The starting design is a nanobody modelled against an N-acetyltransferase from an Alphaproteobacteria bacterium, where it sits across a helix and the neighbouring strands.

Target sequence: MFTIRDASLSEIMKAHALVPEFGEGGDVDFAGRLSGTTSLSIIGLAGDAVAGYAVCYLKDNCTAYIWMVGTLPDYRRQGVYQQLFTHIHAWAVGQGATRLVLKTRNNKRHMLAWLVKNDFLFTEIEPQDDISQNRILTEKLI

Starting nanobody: QVQLQESGGGLVQPGGSLRLSCAASGTDISKFYGGWYRQAPGKERELVASIISYSPPKYAESVEGRFTISRDNVKNTLYLQMNSLKPEDTAMYYCRDLLRDSWGQGTQVTVSS

Computed backbone of the complex, before any changes:
């Protein structure tokens, strides 16, 4: 059982730091990216433990962009991502958005499988030198 | 189970005001992803205003500056304050819980001289 709630940028940054895959990337400028946007920042908790987080913002009046989503390994495939997504979907509908967009890498096989299962359509591939790193652009009409 | 009950509709002259209420049970209004929708005769339901605990309220352009969505956590109630009403605002108004996709029964607002 997970609790989903609003999160501050500091809580998001702490949750982001707990996801091992993201520790291999560069610094993420959450404040800069979200400046001037209508956004959603949420955290998923198992009791007091961080299980996952998400950050989304409106790209325009019609398009809600799921910018960051992460789940901790111990909580994967236990429904925390689905609960985060339920909140994202409700937020986007409430903002008047008509589509959700998300971009992920080709090697994120669990995420890609989840996207297919949940009616996201793959709209474009941004090629990389390594095929496993190709960016897969996706959307879901809402 | 979520139950939503709208009230506060009625007949009002152009330029008048009404406050709609949506009493909620089975959900916590303080964490509510909620919206007011309206449906005029022969039209589809359209989003009028939404309130999401994490974001500023959102309004349809046709009502911005005239309508205000709010909530009372003590009474577990969502409100829509409607000012400067126009005949074009005539519709059945519905409350919606966006997380559970639950609707109230609606309350009629009629703006007529």
């Amino acid at each position: 059982m997970f609790t989903i709630r609003d999160a501050s940028l500091s809580e998001i940054m702490k949750a982001h730091a707990l996801v091992p895959e993201f520790g291999e990337g560069g610094d993420v400028d959450f404040a800069g990216r979200l400046s001037g946007t209508t956004s959603l920042s949420i955290i998923g908790l198992a009791g007091d433990a961080v299980a996952g987080y998400a950050v989304c913002y409106l790209k325009d009046n019609c398009t809600a962009y799921i910018w960051m989503v992460g789940t901790l390994p111990d909580y994967r495939r236990q429904g925390v991502y689905q609960q985060l997504f339920t909140h994202i979907h409700a937020w986007a509908v409430g903002q008047g958005a008509t589509r959700l967009v998300l971009k992920t890498r080709n090697n994120k096989r669990h995420m890609l499988a989840w996207l297919v299962k949940n009616d996201f359509l793959f709209t474009e591939i941004e090629p990389q030198d390594d095929i496993s790193q190709n960016r897969i652009l996706t959307e879901k009409l809402i | 189970q979520v139950q939503l009950q709208e009230s506060g509709g009625g007949l009002v002259q152009p330029g008048g005001s009404l406050r709609l209420s949506c009493a909620a049970s089975g959900t916590d209004i303080s964490k509510f992803y909620g919206g007011w929708y309206r449906q005029a005769p022969g039209k589809e339901r359209e989003l009028v205003a939404s309130i999401i605990s994490y974001s500023p309220p959102k309004y349809a352009e046709s009502v911005e500056g005239r309508f205000t969505i709010s909530r009372d956590n003590v009474k577990n109630t969502l409100y829509l304050q409607m000012n400067s009403l126009k005949p074009e605002d005539t519709a059945m108004y519905y409350c919606r819980d966006l997380l559970r996709d639950s609707w109230g029964q609606g309350t009629q607002v009629t703006v007529s001289s």

Residues are numbered sequentially along each chain, without an antibody scheme. In the binder's CDR1, Tyr33 hydrogen-bonds to the target's His87 and rests against Ala90 and Trp91. CDR2 runs from the helix end, at target Gly94 and Gln95, over to the strand residue Asp6. In CDR3, Leu98 and Leu99 cover the helix between target Thr86 and Val93.

Every structure and every effect on binding here is computed, not measured. Each round makes one or more substitutions in the current lead, the best design up to that point.

Q: How would R96S change the interaction with the target?

A: It is predicted to weaken it. The binder's Arg96, in CDR3, only grazes target Val93, yet with serine the complex has no dependable pose. So faint a contact doesn't explain the loss, though arginine may support the loop's shape.

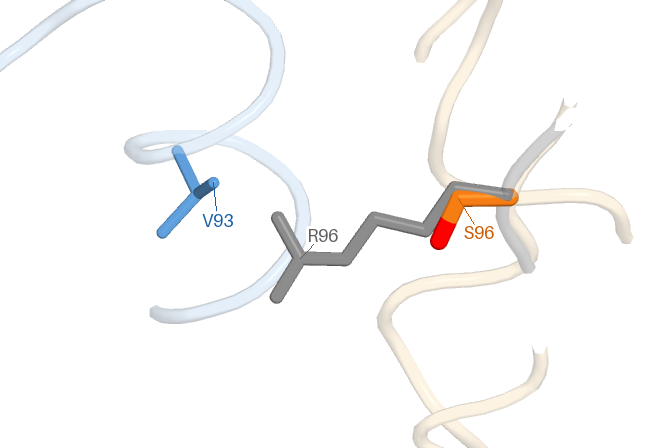
R96S near target Val93, overlaid on the earlier pose, with the old side chain gray, the new one orange and the target blue. Here and below, any dashes link polar atoms that lie close in one sampled model; the text goes by what most predictions agree on, which may be fewer bonds.

Q: Do Y33M, I52L and L99K together bring a gain in affinity?

A: No, predicted affinity falls. Binder residues Tyr33, Ile52 and Leu99 all lie against the target helix, and the variant cannot be placed with confidence. Losing an aromatic ring or putting a charge on a packing surface could each hurt, but their effects can't be separated here.

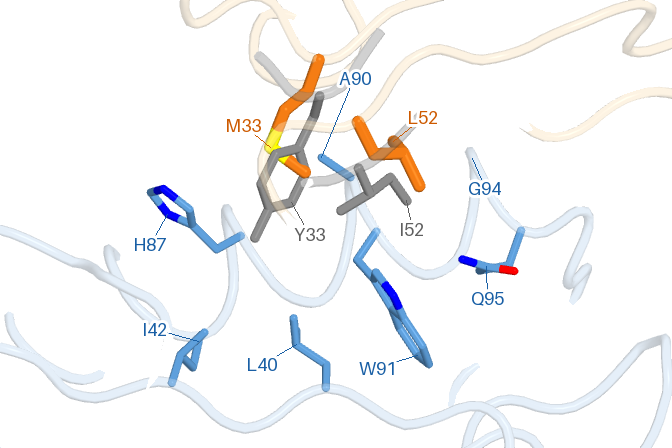
Y33M and I52L with target residues including His87, Trp91 and Gly94.

Q: Imagine a binder that differs from the current lead only by K31F. How would its affinity compare?

A: Its predicted affinity is higher, and it becomes the lead. Neither lysine nor phenylalanine at this CDR1 position touches the target consistently, so the effect is presumably indirect. Elsewhere, the binder's Ile52 gains contact with target Gln95 and Tyr54's backbone bonds to Asp6, while Leu99 slips off Ala90.

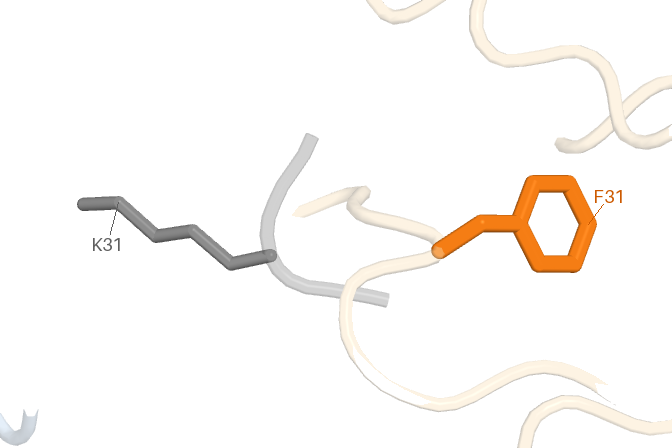
K31F, with the old binder overlaid on the new pose and no target residue close enough to draw.

Q: Is F32R harmful or helpful to the complex?

A: Helpful, the model says, and it is carried forward. Phe32 in CDR1 only brushes target His87, whereas arginine hydrogen-bonds to the backbone of target Ile4. Its long, polar-tipped side chain seems to reach a partner the ring could not use.

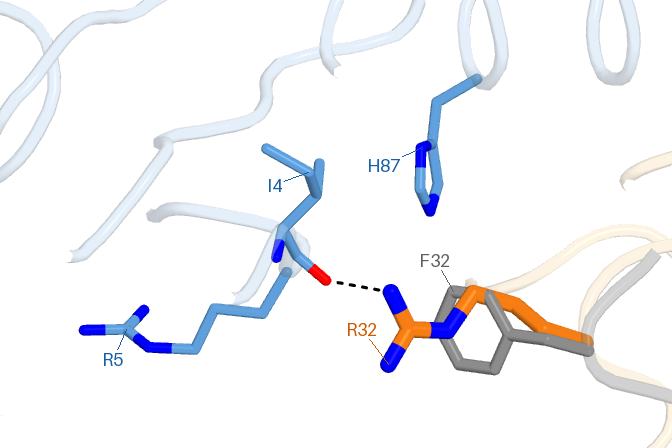
F32R with target Ile4, Arg5 and His87.

Q: Is Y54T an upgrade?

A: Yes, a predicted upgrade, and it joins the lead. Tyr54 in CDR2 leans on target Asp6. Threonine keeps that contact and adds a hydrogen bond, probably because its short side chain holds a hydroxyl at a convenient distance from the aspartate.

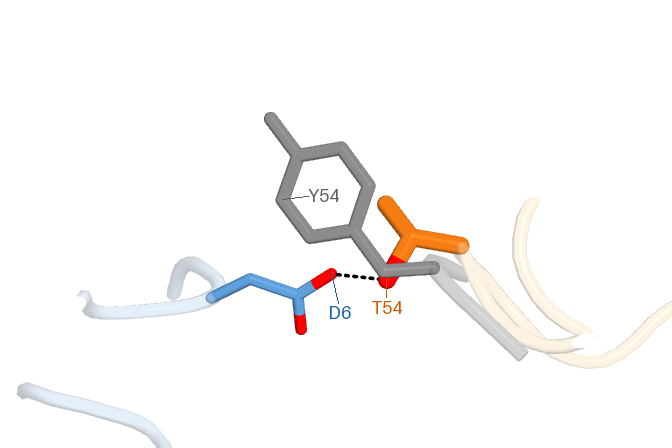
Y54T beside target Asp6.

Q: What would K58L do to the interaction?

A: It is expected to weaken it. The binder's Lys58 hydrogen-bonds to the backbone of target Gln95, while leucine merely rests against that residue. Helix ends expose carbonyl oxygens that welcome a positive donor, which may be why a new contact between binder Arg32 and target His87 doesn't compensate.

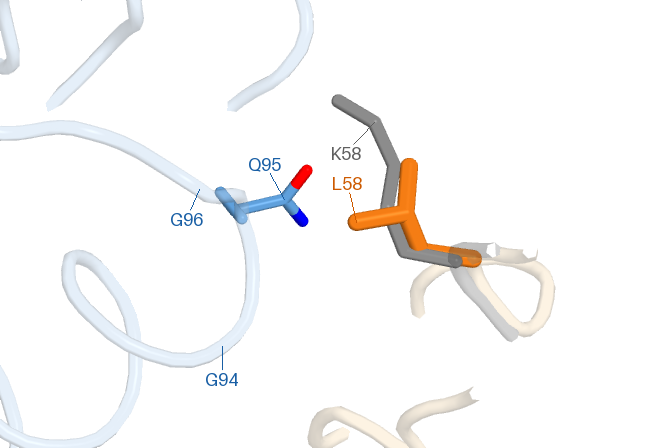
K58L with target Gly94, Gln95 and Gly96.

Q: Is the combination R32L, I52L and S55N a gain for affinity?

A: Yes, predicted affinity improves, and all three are kept. The binder's Ser55 scarcely reaches the target, but asparagine hydrogen-bonds to Trp91, Gln95 and the backbone of Ser39, its amide linking helix and strand. Leu52 covers target Trp91, Gly94 and Gln95 just as isoleucine did.

Leu32 gives up arginine's contacts with target Ile4 and Arg5 and a salt bridge to Asp6, and just skims His87. Meanwhile, binder Tyr33 recovers its bond to His87, and Leu98 settles against Val93. The asparagine network is a tempting explanation, but the gain belongs to the trio.

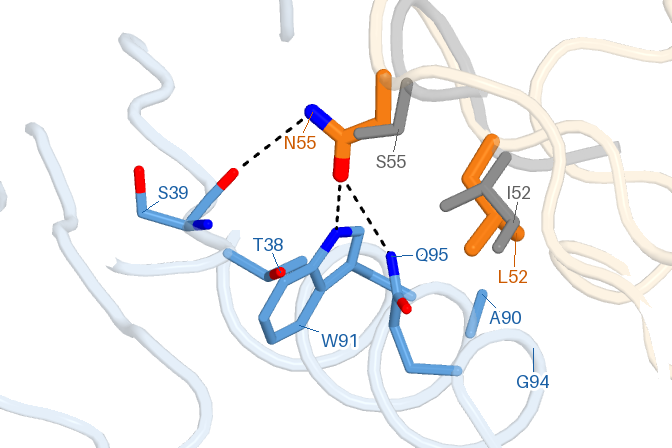
I52L and S55N with target residues including Ser39, Trp91 and Gln95.

Q: Picture the current lead with L32V and S50Y. How would its affinity compare?

A: It is predicted to be far lower, with no reliable pose. Binder Leu32 hardly touches the target, but Ser50 sits against Gly94 and bonds to its backbone. Tyrosine may be too bulky for such a close approach, although valine could share the blame.

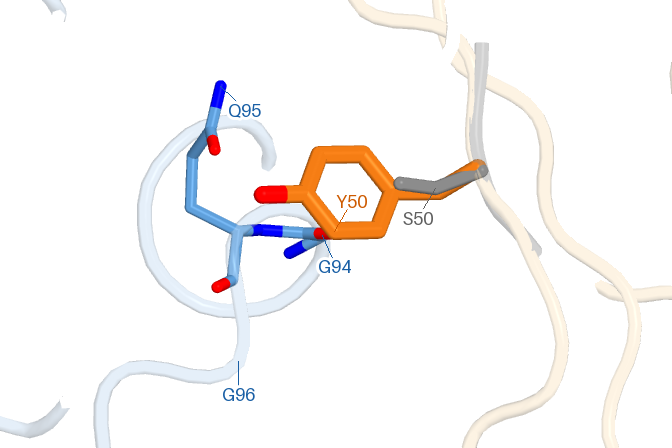
S50Y, overlaid on the earlier pose, with target Gly94, Gln95 and Gly96.

Q: Do L32P, L52T and T54Y together harm or help the complex?

A: They harm it greatly in the prediction. Binder Pro32 makes no lasting contact. Thr52 stays on target Trp91 and Gly94 and bonds to Gln95, while Tyr54 loses threonine's side-chain bond to Asp6. The bonds from binder Tyr33 to His87 and Asn55 to Gln95 also vanish. This fits the earlier preference for Thr54, but proline could distort CDR1 too.

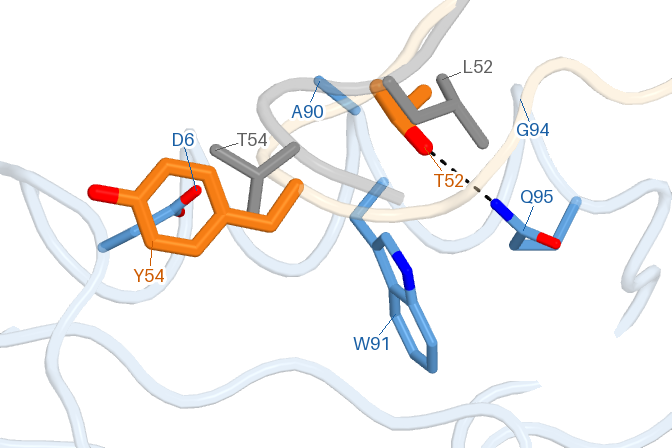
L52T and T54Y with target residues including Asp6, Trp91 and Gln95.

Q: Would Y33F count as an upgrade?

A: No, it is a predicted downgrade. Phenylalanine keeps the binder's ring against target His87, Ala90 and Trp91, but lacks the hydroxyl that bonds to His87. Binder Leu99 regains contact with Ala90, and the design still falls behind, suggesting that the hydrogen bond matters.

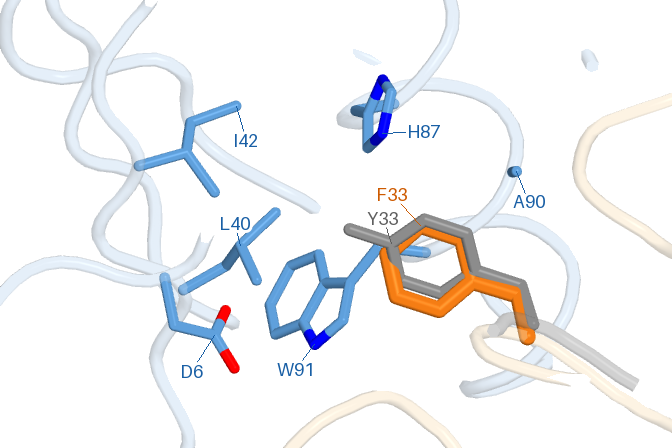
Y33F with target residues including His87, Ala90 and Trp91.

Q: How would Y33M with N55I change the interaction?

A: The pair is predicted to weaken it sharply. Binder Met33 covers the same three helix residues as tyrosine, without the His87 bond. Ile55 loses asparagine's bonds to target Ser39, Trp91 and Gln95 and hardly reaches them, though Leu99 picks up Ala90. Both substitutions remove polar anchors, so either or both may be responsible.

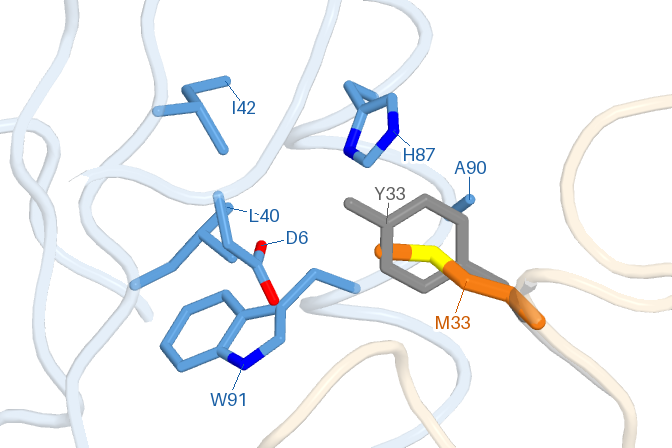
Y33M with target residues including His87, Ala90 and Trp91.

Q: Do L52K and T54I together raise affinity?

A: No, computed affinity drops steeply. Binder Lys52 forms a salt bridge with target Asp6 but abandons leucine's place on Trp91, Gly94 and Gln95. Ile54 still touches Asp6, yet the hydrogen bonds to it from binder positions 53 and 54 disappear. The new charge pair, plus Leu99 touching Ala90, appears a poor trade for these losses.

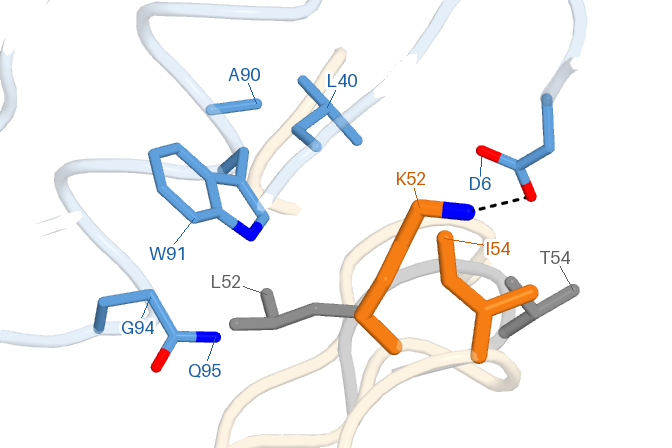
L52K and T54I with target residues including Asp6, Trp91 and Gln95.

Q: Suppose the current lead carries I29N and L98I. How would its affinity compare?

A: It is predicted to be higher, and both substitutions stay. Binder position 29 has no consistent target contact before or after, and Ile98 covers target Ala90 and Val93 as leucine did. Binder Leu99 gains Ala90, while Thr54 loses its backbone bond to Asp6. These shifts don't clearly explain the gain or show which substitution supplies it.

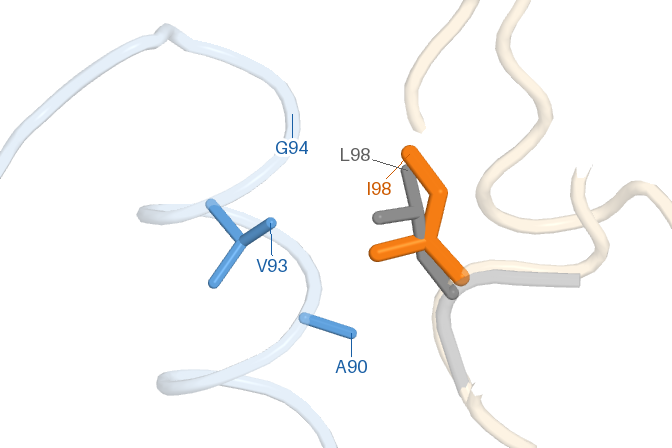
L98I with target Ala90, Val93 and Gly94.

Q: Does L99E help or harm the complex?

A: It is very harmful in the model, leaving no trustworthy pose. The binder's Leu99 lies on target Thr86, His87 and Ala90. Glutamate there would probably sacrifice hydrophobic packing and partly bury a charge, which fits the earlier setback that included Lys99.

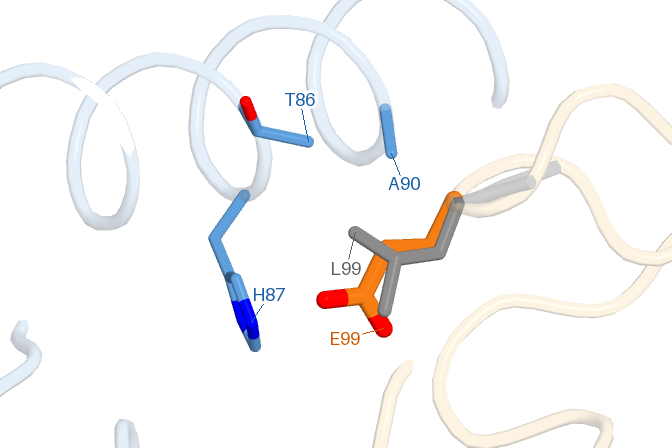
L99E, overlaid on the earlier pose, with target Thr86, His87 and Ala90.

Q: Is Y33I an upgrade?

A: No, a computed downgrade. Isoleucine keeps target Ala90 and Trp91 but loses His87 altogether, apparently lacking tyrosine's reach. The binder's Leu52 also leaves Trp91 and Asn55 loses its Gln95 bond, although Leu47 gains contact with Gly94.

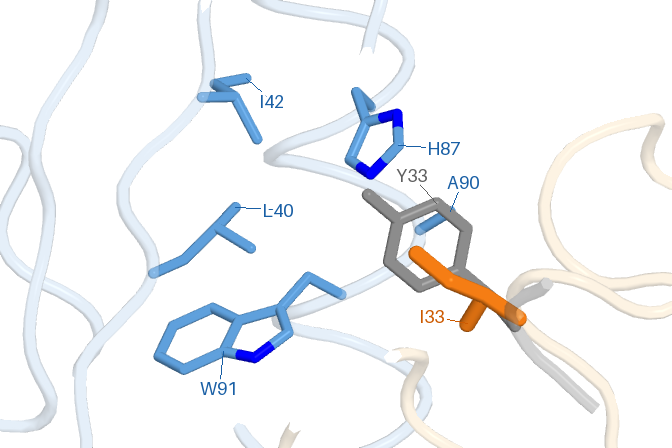
Y33I with target residues including His87, Ala90 and Trp91.

Q: How would S50T affect the interaction?

A: It likely wouldn't change predicted binding, so the lead keeps Ser50. Threonine sits on target Gly94 and bonds to its backbone just as serine does. The extra methyl group seems to be tolerated without adding anything.

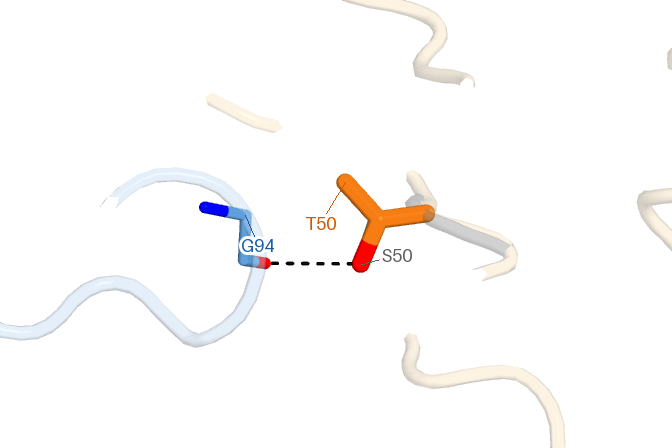
S50T beside target Gly94.

Q: Is Y33V a gain-of-affinity substitution?

A: No, predicted affinity is much lower. Of tyrosine's three partners on the target, valine keeps only Ala90, losing both His87 and Trp91. It is the smallest side chain tried here and presumably leaves too much of the helix uncovered.

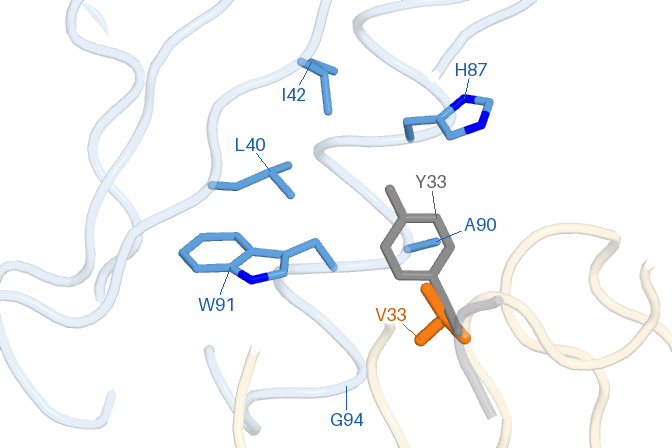
Y33V with target residues including His87, Ala90 and Trp91.

The best design overall carries I29N, K31F, F32L, I52L, Y54T, S55N and L98I. It has a confidently modelled interface and is predicted to bind far better than the start.

Final nanobody: QVQLQESGGGLVQPGGSLRLSCAASGTDNSFLYGGWYRQAPGKERELVASILSTNPPKYAESVEGRFTISRDNVKNTLYLQMNSLKPEDTAMYYCRDILRDSWGQGTQVTVSS

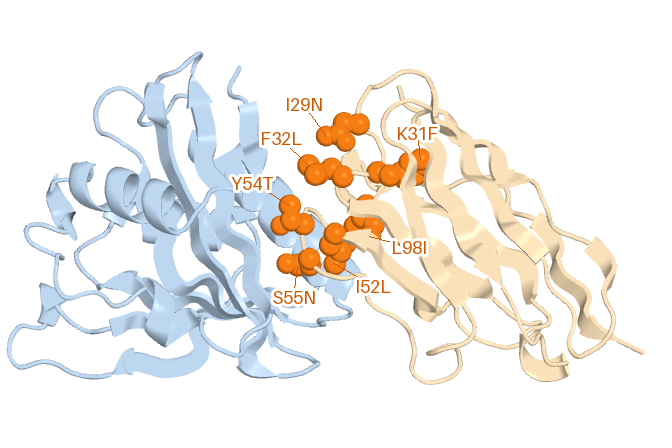
The whole final complex, with the target pale blue, the binder pale orange and side chains that differ from the start as orange spheres.

For this target, the predictions favor hydrophobic cover along the helix, secured by well-placed hydrogen bonds. Binder position 33 wants tyrosine, with its ring on target Ala90 and Trp91 and its hydroxyl bonded to His87. The best design covers more of the helix with the branched hydrophobic side chains of Leu52, Ile98 and Leu99.

Around that core, the models favor polar groups of the right length. These are serine or threonine at binder position 50 for target Gly94, Ser53 and Thr54 for Asp6, and Lys58 for the Gln95 backbone. Asn55 links target Ser39, Trp91 and Gln95, though it was never tested alone. Binder Phe31 and Arg96 also seem worth keeping despite making little or no contact.

The predictions argue against shrinking Tyr33 or removing its hydroxyl, putting a charge at position 99, and swapping polar anchors for hydrocarbon side chains. Bulk at position 50 and a charge at position 52 also look risky, on the weaker evidence of combined substitutions.